# A nanobody against the tautomerase PptA

On a loop of PptA, a tautomerase from Gammaproteobacteria, sits a phenylalanine whose ring touched all three binding loops of our starting nanobody. Around it lie prolines, glutamates and more aromatic rings, and together they form the site we will look at. Everything here, from the structures to the effects on binding, was inferred by computation and was not observed in an experiment.

Here is the target: MPHISIKHFPAELTQQERKDLSDVISSSIQSALQCSEDVISISMEEVAPESWTADVYQPEIAAKRQYLIKQPNY

And here is the starting nanobody: EVQLVESGGGLVQPGRSLTLSCAASGFTVSTNWMGWYRQAPGKQRELVAAIFGGRTSYADSVKGRFTISRDNAKNSIYLQMNSLRPEDTALYYCAAHVPSRPPTFYWGQGTQVTVSS

Here is the predicted structure of the unmutated complex.
């Protein structure tokens, strides 16, 4: 049962923009893992830019580089 | 070396306008998150306006009065402050998130804005 967690700098997305993003991600995950849409969950949460290194970079990028399927340039 | 240098603060009467400038060096403003924060005496520092990519955002207290903008040729951002109120009195800081290794958040030294009759 896949869960996708999106953490990002503050940005105001419209309802339609959120729906469009959810649809594309759900469709890609269904194809990759061959699972039902029913078992996919997606969260989006804002992270203040001044907190990115402590709250996201260190615990989820630097500490987990072996699990990244897409690397940032930093 | 990353540097952020604010200018344009001063003493103004209520209802008047000011433009703050922030000159950046050591990174490119067009590709990075940048923002204006302010801190009034006895209050917590608050984000006032931000620009990242093609998006801008504003605190509710300044929407419709303040505008953030970017000039890539001058590697600078600006805060146009219109219809100033005494409540806007604060030390205004430019800030940037730079995706170095590790990604690092930088503050300017601040420029004082005082709105008083």
């Amino acid at each position: 049962m896949p869960h996708i967690s999106i953490k990002h700098f503050p940005a105001e997305l419209t309802q339609q923009e959120r729906k469009d993003l959810s649809d594309v991600i759900s469709s890609s995950i269904q194809s990759a893992l061959q699972c039902s849409e029913d078992v996919i969950s997606i969260s989006m949460e804002e992270v203040a830019p001044e907190s990115w290194t402590a709250d996201v970079y260190q615990p989820e990028i630097a500490a987990k580089r072996q699990y990244l399927i897409k690397q940032p340039n930093y | 070396e990353v540097q952020l240098v604010e200018s344009g603060g001063g003493l103004v009467q209520p209802g008047r306008s000011l433009t703050l400038s922030c000159a950046a060096s050591g990174f490119t403003v067009s590709t990075n998150w940048m923002g204006w924060y302010r801190q009034a005496p006895g209050k917590q520092r608050e984000l006032v306006a931000a620009i990242f990519g093609g998006r801008t955002s504003y605190a509710d207290s300044v929407k419709g009065r303040f505008t953030i903008s970017r000039d890539n040729a001058k590697n600078s951002i600006y805060l146009q402050m219109n219809s100033l109120r005494p409540e806007d009195t604060a030390l205004y800081y430019c800030a940037a998130h730079v995706p170095s290794r590790p990604p690092t958040f930088y503050w300017g030294q601040g420029t004082q804005v005082t709105v008083s009759s």

Residues are numbered sequentially along each chain, without an antibody numbering scheme. Each design was compared with its parent, meaning the best design up to that point.

## CDR3 and the target's aromatic rings

We begin in CDR3 with P103S. The binder's proline rested against target W52, Y57 and Y74, and its backbone made a hydrogen bond to target T53. Set against the parent, the variant's predicted binding was far inferior. It had no reliable placement on the target, so we cannot say what the serine touched. Proline offers a nonpolar ring and restrains the backbone, and losing either could have mattered.

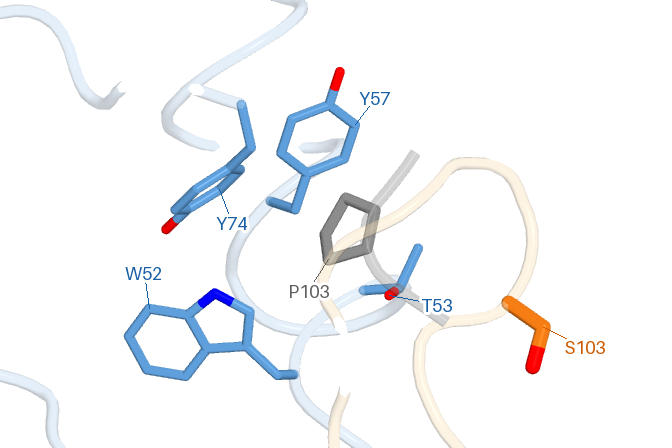
P103S laid onto the parent's pose beside target W52, T53, Y57 and Y74, with the old side chain gray, the new one orange and target residues blue. Only one of the repeated predictions is pictured each time, with dashes for its possible hydrogen bonds; the discussion ignores those that don't recur across predictions.

Along the same loop, P99F replaced a proline that touched only target Y74. Following this mutation, the binder was predicted to bind more strongly, and it became the parent. The phenylalanine reached both F9 and Y74 of the target, while binder H97 traded its packing against target P49 for a hydrogen bond to that residue's backbone. Bridging the aromatic rings probably supplied the gain.

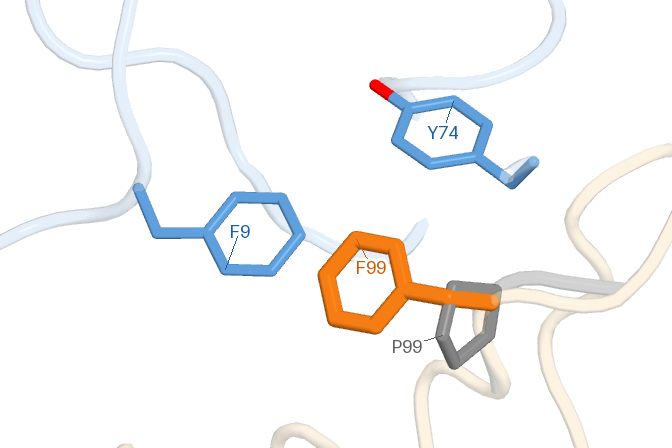
P99F with target F9 and Y74.

## CDR2 and the target loop around P10

Over in CDR2, S57Y changed a serine that only grazed target P10. The resulting binder was expected to hold the target more tightly, so the tyrosine was carried forward alongside F99. Its ring lay against target P10, which framework residue L47 now also touched, although binder F52 lost contact with target F9. Covering the proline's nonpolar surface was the likely benefit.

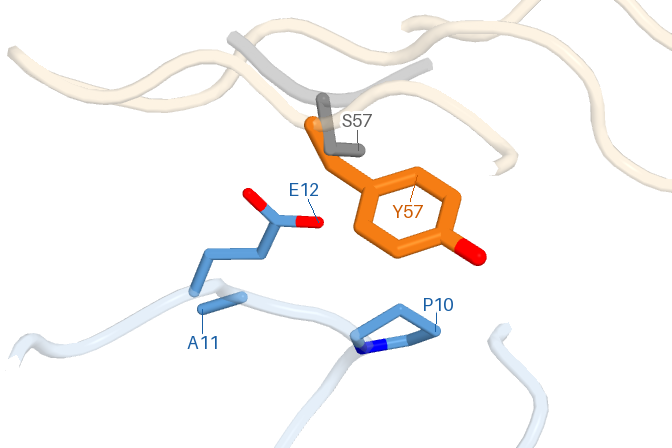
S57Y with target P10, A11 and E12.

## CDR3 between target F9, T53 and Y74

Now take P103L. In this parent, the proline lay against target T53, Y57 and Y74 and retained its backbone hydrogen bond to T53. The computed outcome was a large loss. Leucine still touched both tyrosines but no longer engaged T53, which suggests that a greasy side chain alone could not substitute for proline's shape.

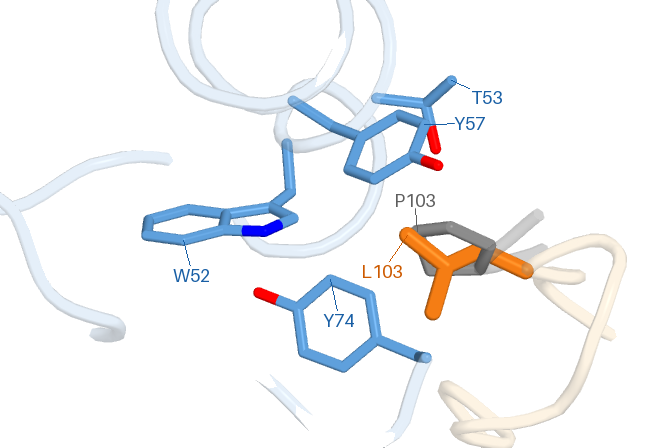
P103L with target W52, T53, Y57 and Y74.

H97Y altered a histidine that touched target F9 and W52 and bonded to the backbone of target P49. Per the model, the mutation probably enhanced recognition of the target. Tyrosine kept the aromatic contacts and made a hydrogen bond to target T53 instead, while binder P103 stopped packing against that threonine. The longer side chain apparently placed a polar tip at T53 without leaving the rings. This design, carrying F99, Y57 and Y97, became the parent.

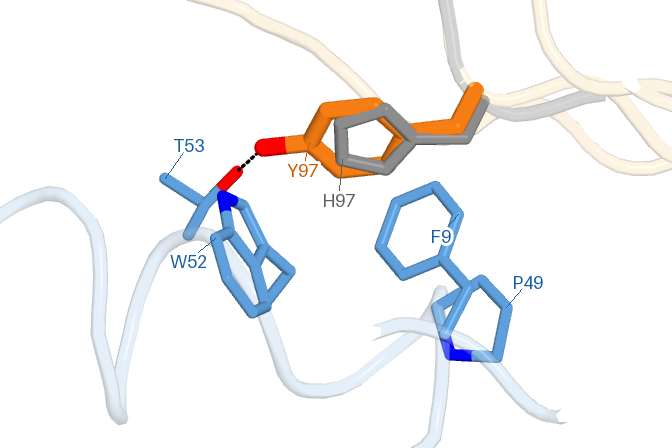
H97Y with target F9, P49, W52 and T53.

Y97N exchanged that tyrosine, with its contacts to target F9, W52 and T53, for a small amide. The variant was predicted to bind less avidly than the parent. Asparagine touched F9 and bonded to the target's P49 backbone, as histidine had, but missed W52 and T53, probably for lack of reach. Binder R101 also lost a hydrogen bond to the backbone of target N73 and approached the like charge of target R65.

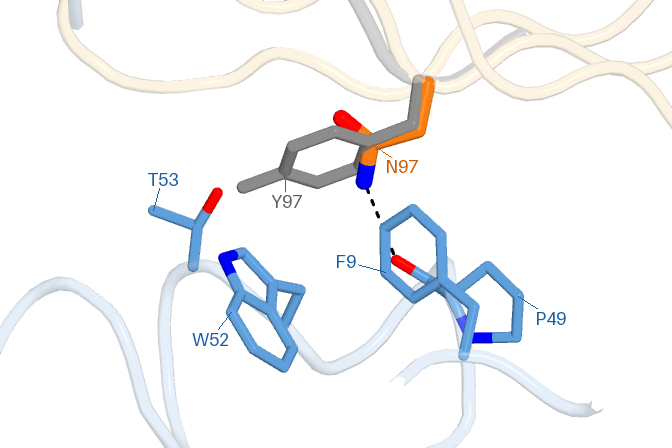
Y97N with target F9, P49, W52 and T53.

P103D put an acid in place of the proline, which sat against target Y57 and Y74 with its backbone bonded to target T53. Compared with the parent, modelled binding was far poorer. Aspartate found no stable partner, and binder R101 let go of target N73 and Y74. A charge presumably suited these aromatic faces badly, and the disturbance seemed to spread along the loop.

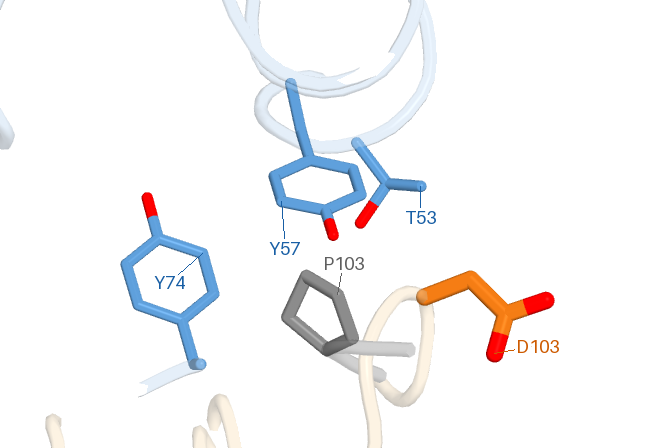
P103D with target T53, Y57 and Y74.

P103E tried the longer acid at the same proline, next to target T53, Y57 and Y74. Following this mutation, the binder was predicted to bind more weakly, though the drop was smaller than with aspartate. Glutamate likewise made no lasting contact, and binder R101 lost the same partners. A new hydrogen bond from binder T104 to target T53 may have softened the cost.

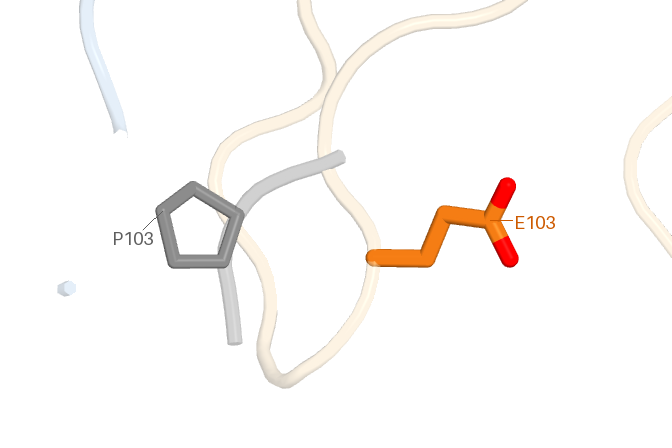
P103E with the old binder laid onto the new pose and no target residue near enough to be drawn.

With Y97D, an acid replaced the tyrosine that spanned target F9, W52 and T53. This binder was expected to grip the target far less tightly. Of those partners only F9 remained, and binder R101 shifted as it had with asparagine. Since aspartate and asparagine are similar in size, the extra penalty plausibly came from placing a charge in largely nonpolar surroundings.

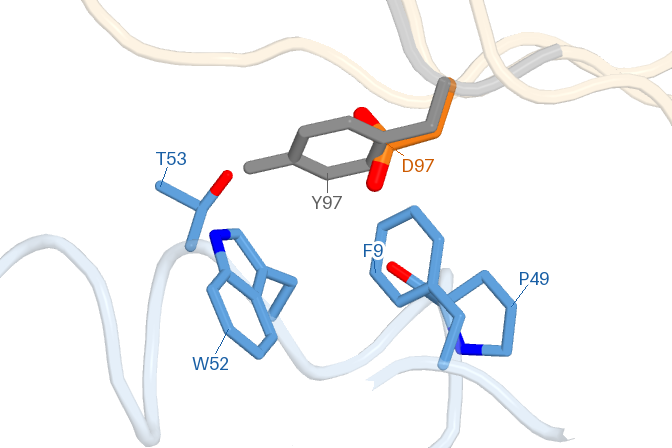
Y97D with target F9, P49, W52 and T53.

F99G removed the side chain lying between target F9 and Y74. Relative to the parent, the predicted result was a loss. Glycine merely brushed Y74. Binder F52 regained contact with target F9, but that apparently could not make up for the missing bridge.

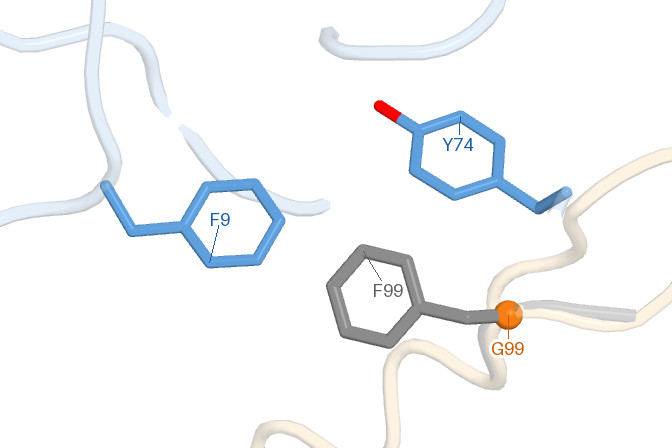
F99G with target F9 and Y74.

Y97T offered a hydroxyl on a short, branched side chain, where tyrosine had touched target F9 and W52 and bonded to T53. According to the model, it probably impaired recognition. Threonine reached only F9, and binder R101 again lost its bond to target N73. A hydroxyl seemed to be of little use without the ring that carried it across to T53.

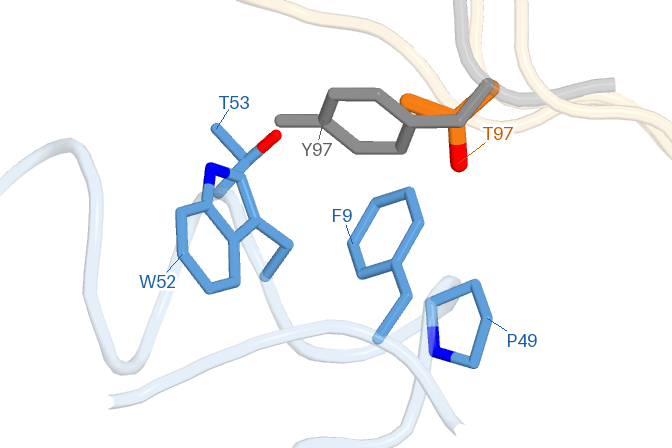
Y97T with target F9, P49, W52 and T53.

What about a larger ring? Y97W put tryptophan in the tyrosine's place among target F9, W52 and T53. The variant was predicted to bind much less avidly than the parent. Tryptophan touched F9, W52 and even target Y74, but the hydrogen bond to T53 disappeared, and binder F99 came away from F9. The likely trouble was crowding, with one binder ring displacing its neighbor.

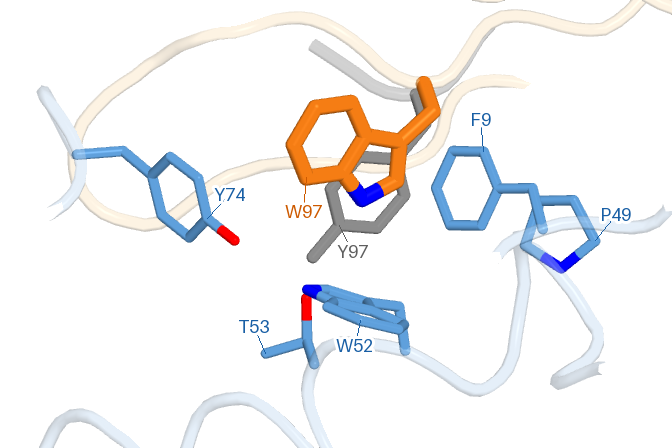
Y97W with target F9, P49, W52, T53 and Y74.

## CDR3 at target P49 and E50

F105M changed a phenylalanine that leaned on P49 and E50 in a target helix. Set beside the parent, the variant was indistinguishable in predicted binding, and phenylalanine stayed. Methionine covered the same residues, so a flexible nonpolar chain appeared to serve as well as a ring.

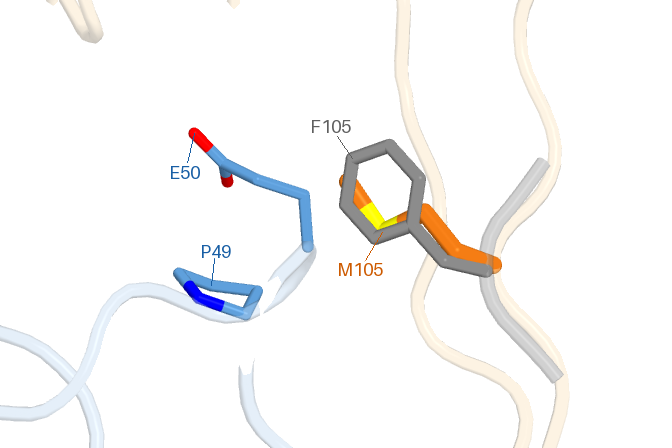
F105M with target P49 and E50.

F105Y added a hydroxyl to that same ring beside target P49 and E50. With this mutation, the modelled binder bound more weakly. Tyrosine preserved the local contacts, but the backbone hydrogen bond from binder P103 to target T53 was lost. Accommodating the hydroxyl may have nudged the loop out of position.

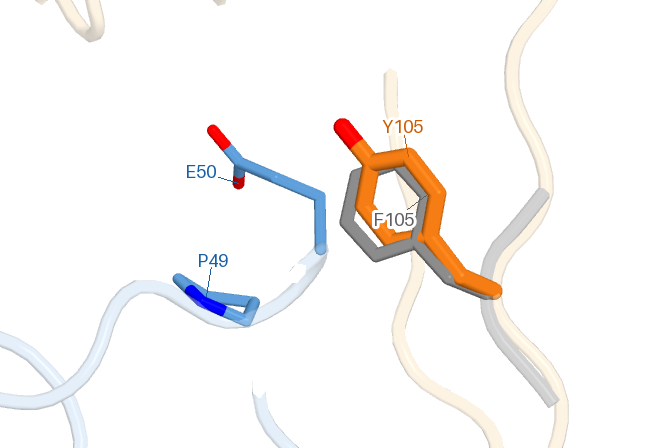
F105Y with target P49 and E50.

## The target loop from F9 to E12

F99L put an aliphatic side chain where phenylalanine contacted target F9 and Y74. The binder was then predicted to bind less tightly. Leucine kept Y74 but missed F9, as proline and glycine had. That pattern suggests position 99 needed to span both rings, beyond simply being hydrophobic.

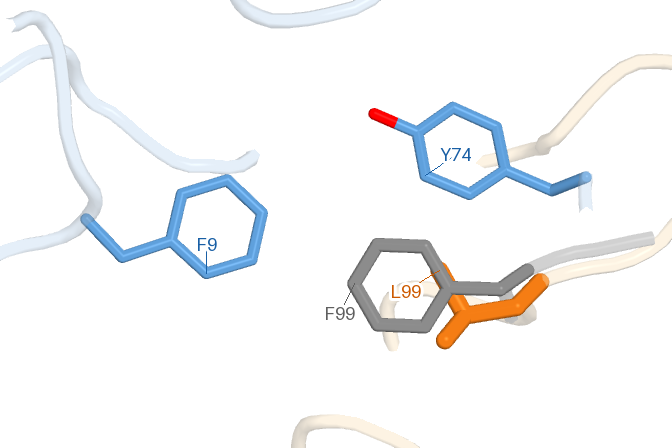
F99L with target F9 and Y74.

In CDR2, Y57P replaced the binder tyrosine resting on target P10. The computed outcome was a wash, and the parent was retained. Proline touched target P10, A11 and E12, binder R55 added contact with A11, and the backbone of binder Y58 bonded to E12. Quite different shapes could apparently cover this loop to similar effect.

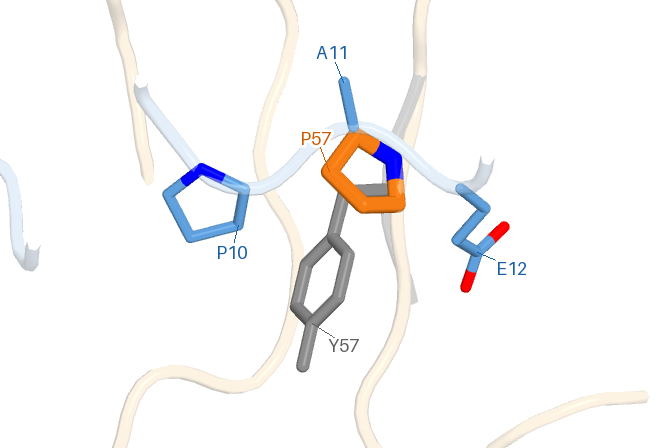
Y57P with target P10, A11 and E12.

## CDR3 against target Y57 and Y74

P103I brought a branched hydrophobe to the position where proline met target Y57 and Y74 and bonded through its backbone to T53. In the model, recognition was probably impaired severely. Isoleucine touched all of those residues, yet the hydrogen bond was gone, and binder R101 left target Y74. As with leucine, nonpolar contact seemed insufficient without proline's geometry.

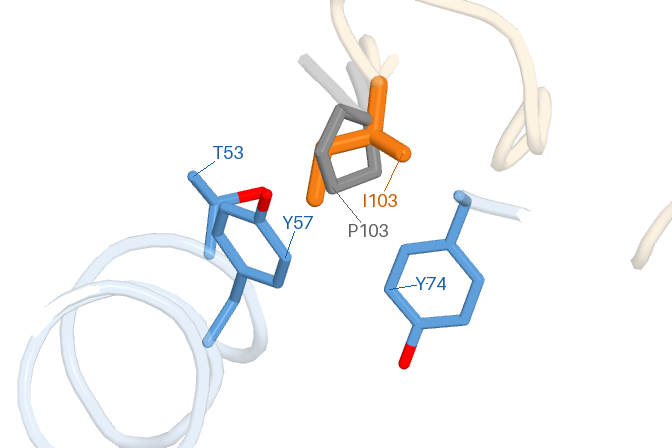
P103I with target T53, Y57 and Y74.

P103R placed a long, positive side chain at that proline's site beside target T53, Y57 and Y74. The variant was expected to bind far less avidly than the parent. Arginine kept the backbone bond and the tyrosine contacts, and added a hydrogen bond to target Y57, so its own contacts did not explain the result. The cost may have lain in a looser loop, since binder R101 lost both N73 and Y74 of the target.

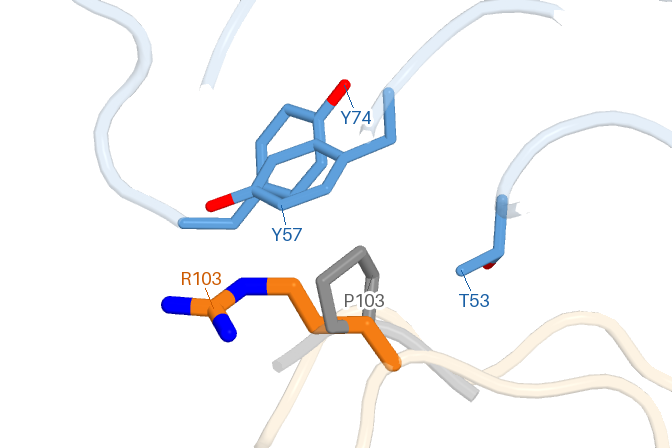
P103R with target T53, Y57 and Y74.

## The whole interface

The best design overall was S57Y/H97Y/P99F. Its interface was modelled with confidence, and its predicted binding was far better than that of the start.

Here is its sequence: EVQLVESGGGLVQPGRSLTLSCAASGFTVSTNWMGWYRQAPGKQRELVAAIFGGRTYYADSVKGRFTISRDNAKNSIYLQMNSLRPEDTALYYCAAYVFSRPPTFYWGQGTQVTVSS

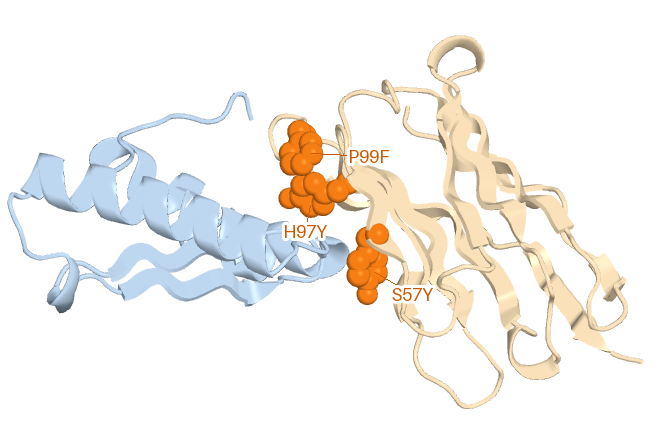
The final complex, with the target pale blue, the binder pale orange and the side chains of S57Y/H97Y/P99F as orange spheres.

So what does PptA want from a binder? The predictions favor a CDR3 fitted closely to the target's aromatic rings. That means tyrosine at 97 to touch target F9 and W52 while bonding to T53, phenylalanine at 99 to bridge target F9 and Y74, and proline at 103 against target Y57 and Y74. They allow more freedom elsewhere: tyrosine or proline at binder position 57 to cover target P10, and phenylalanine or methionine at 105 against target P49 and E50.

Around this core, binder W33 touched target F9 and P49, binder Y37 bonded to target E50, and binder R55 and K63 formed salt bridges with target E17 and E12, respectively. Those positions were never varied, so their importance remains untested.

The predictions argue against short, acidic or oversized side chains at 97, residues at 99 that cannot reach target F9, and an added hydroxyl at 105. Above all, they favor keeping proline at 103, where every replacement tried, whether polar, nonpolar or charged, lowered predicted binding.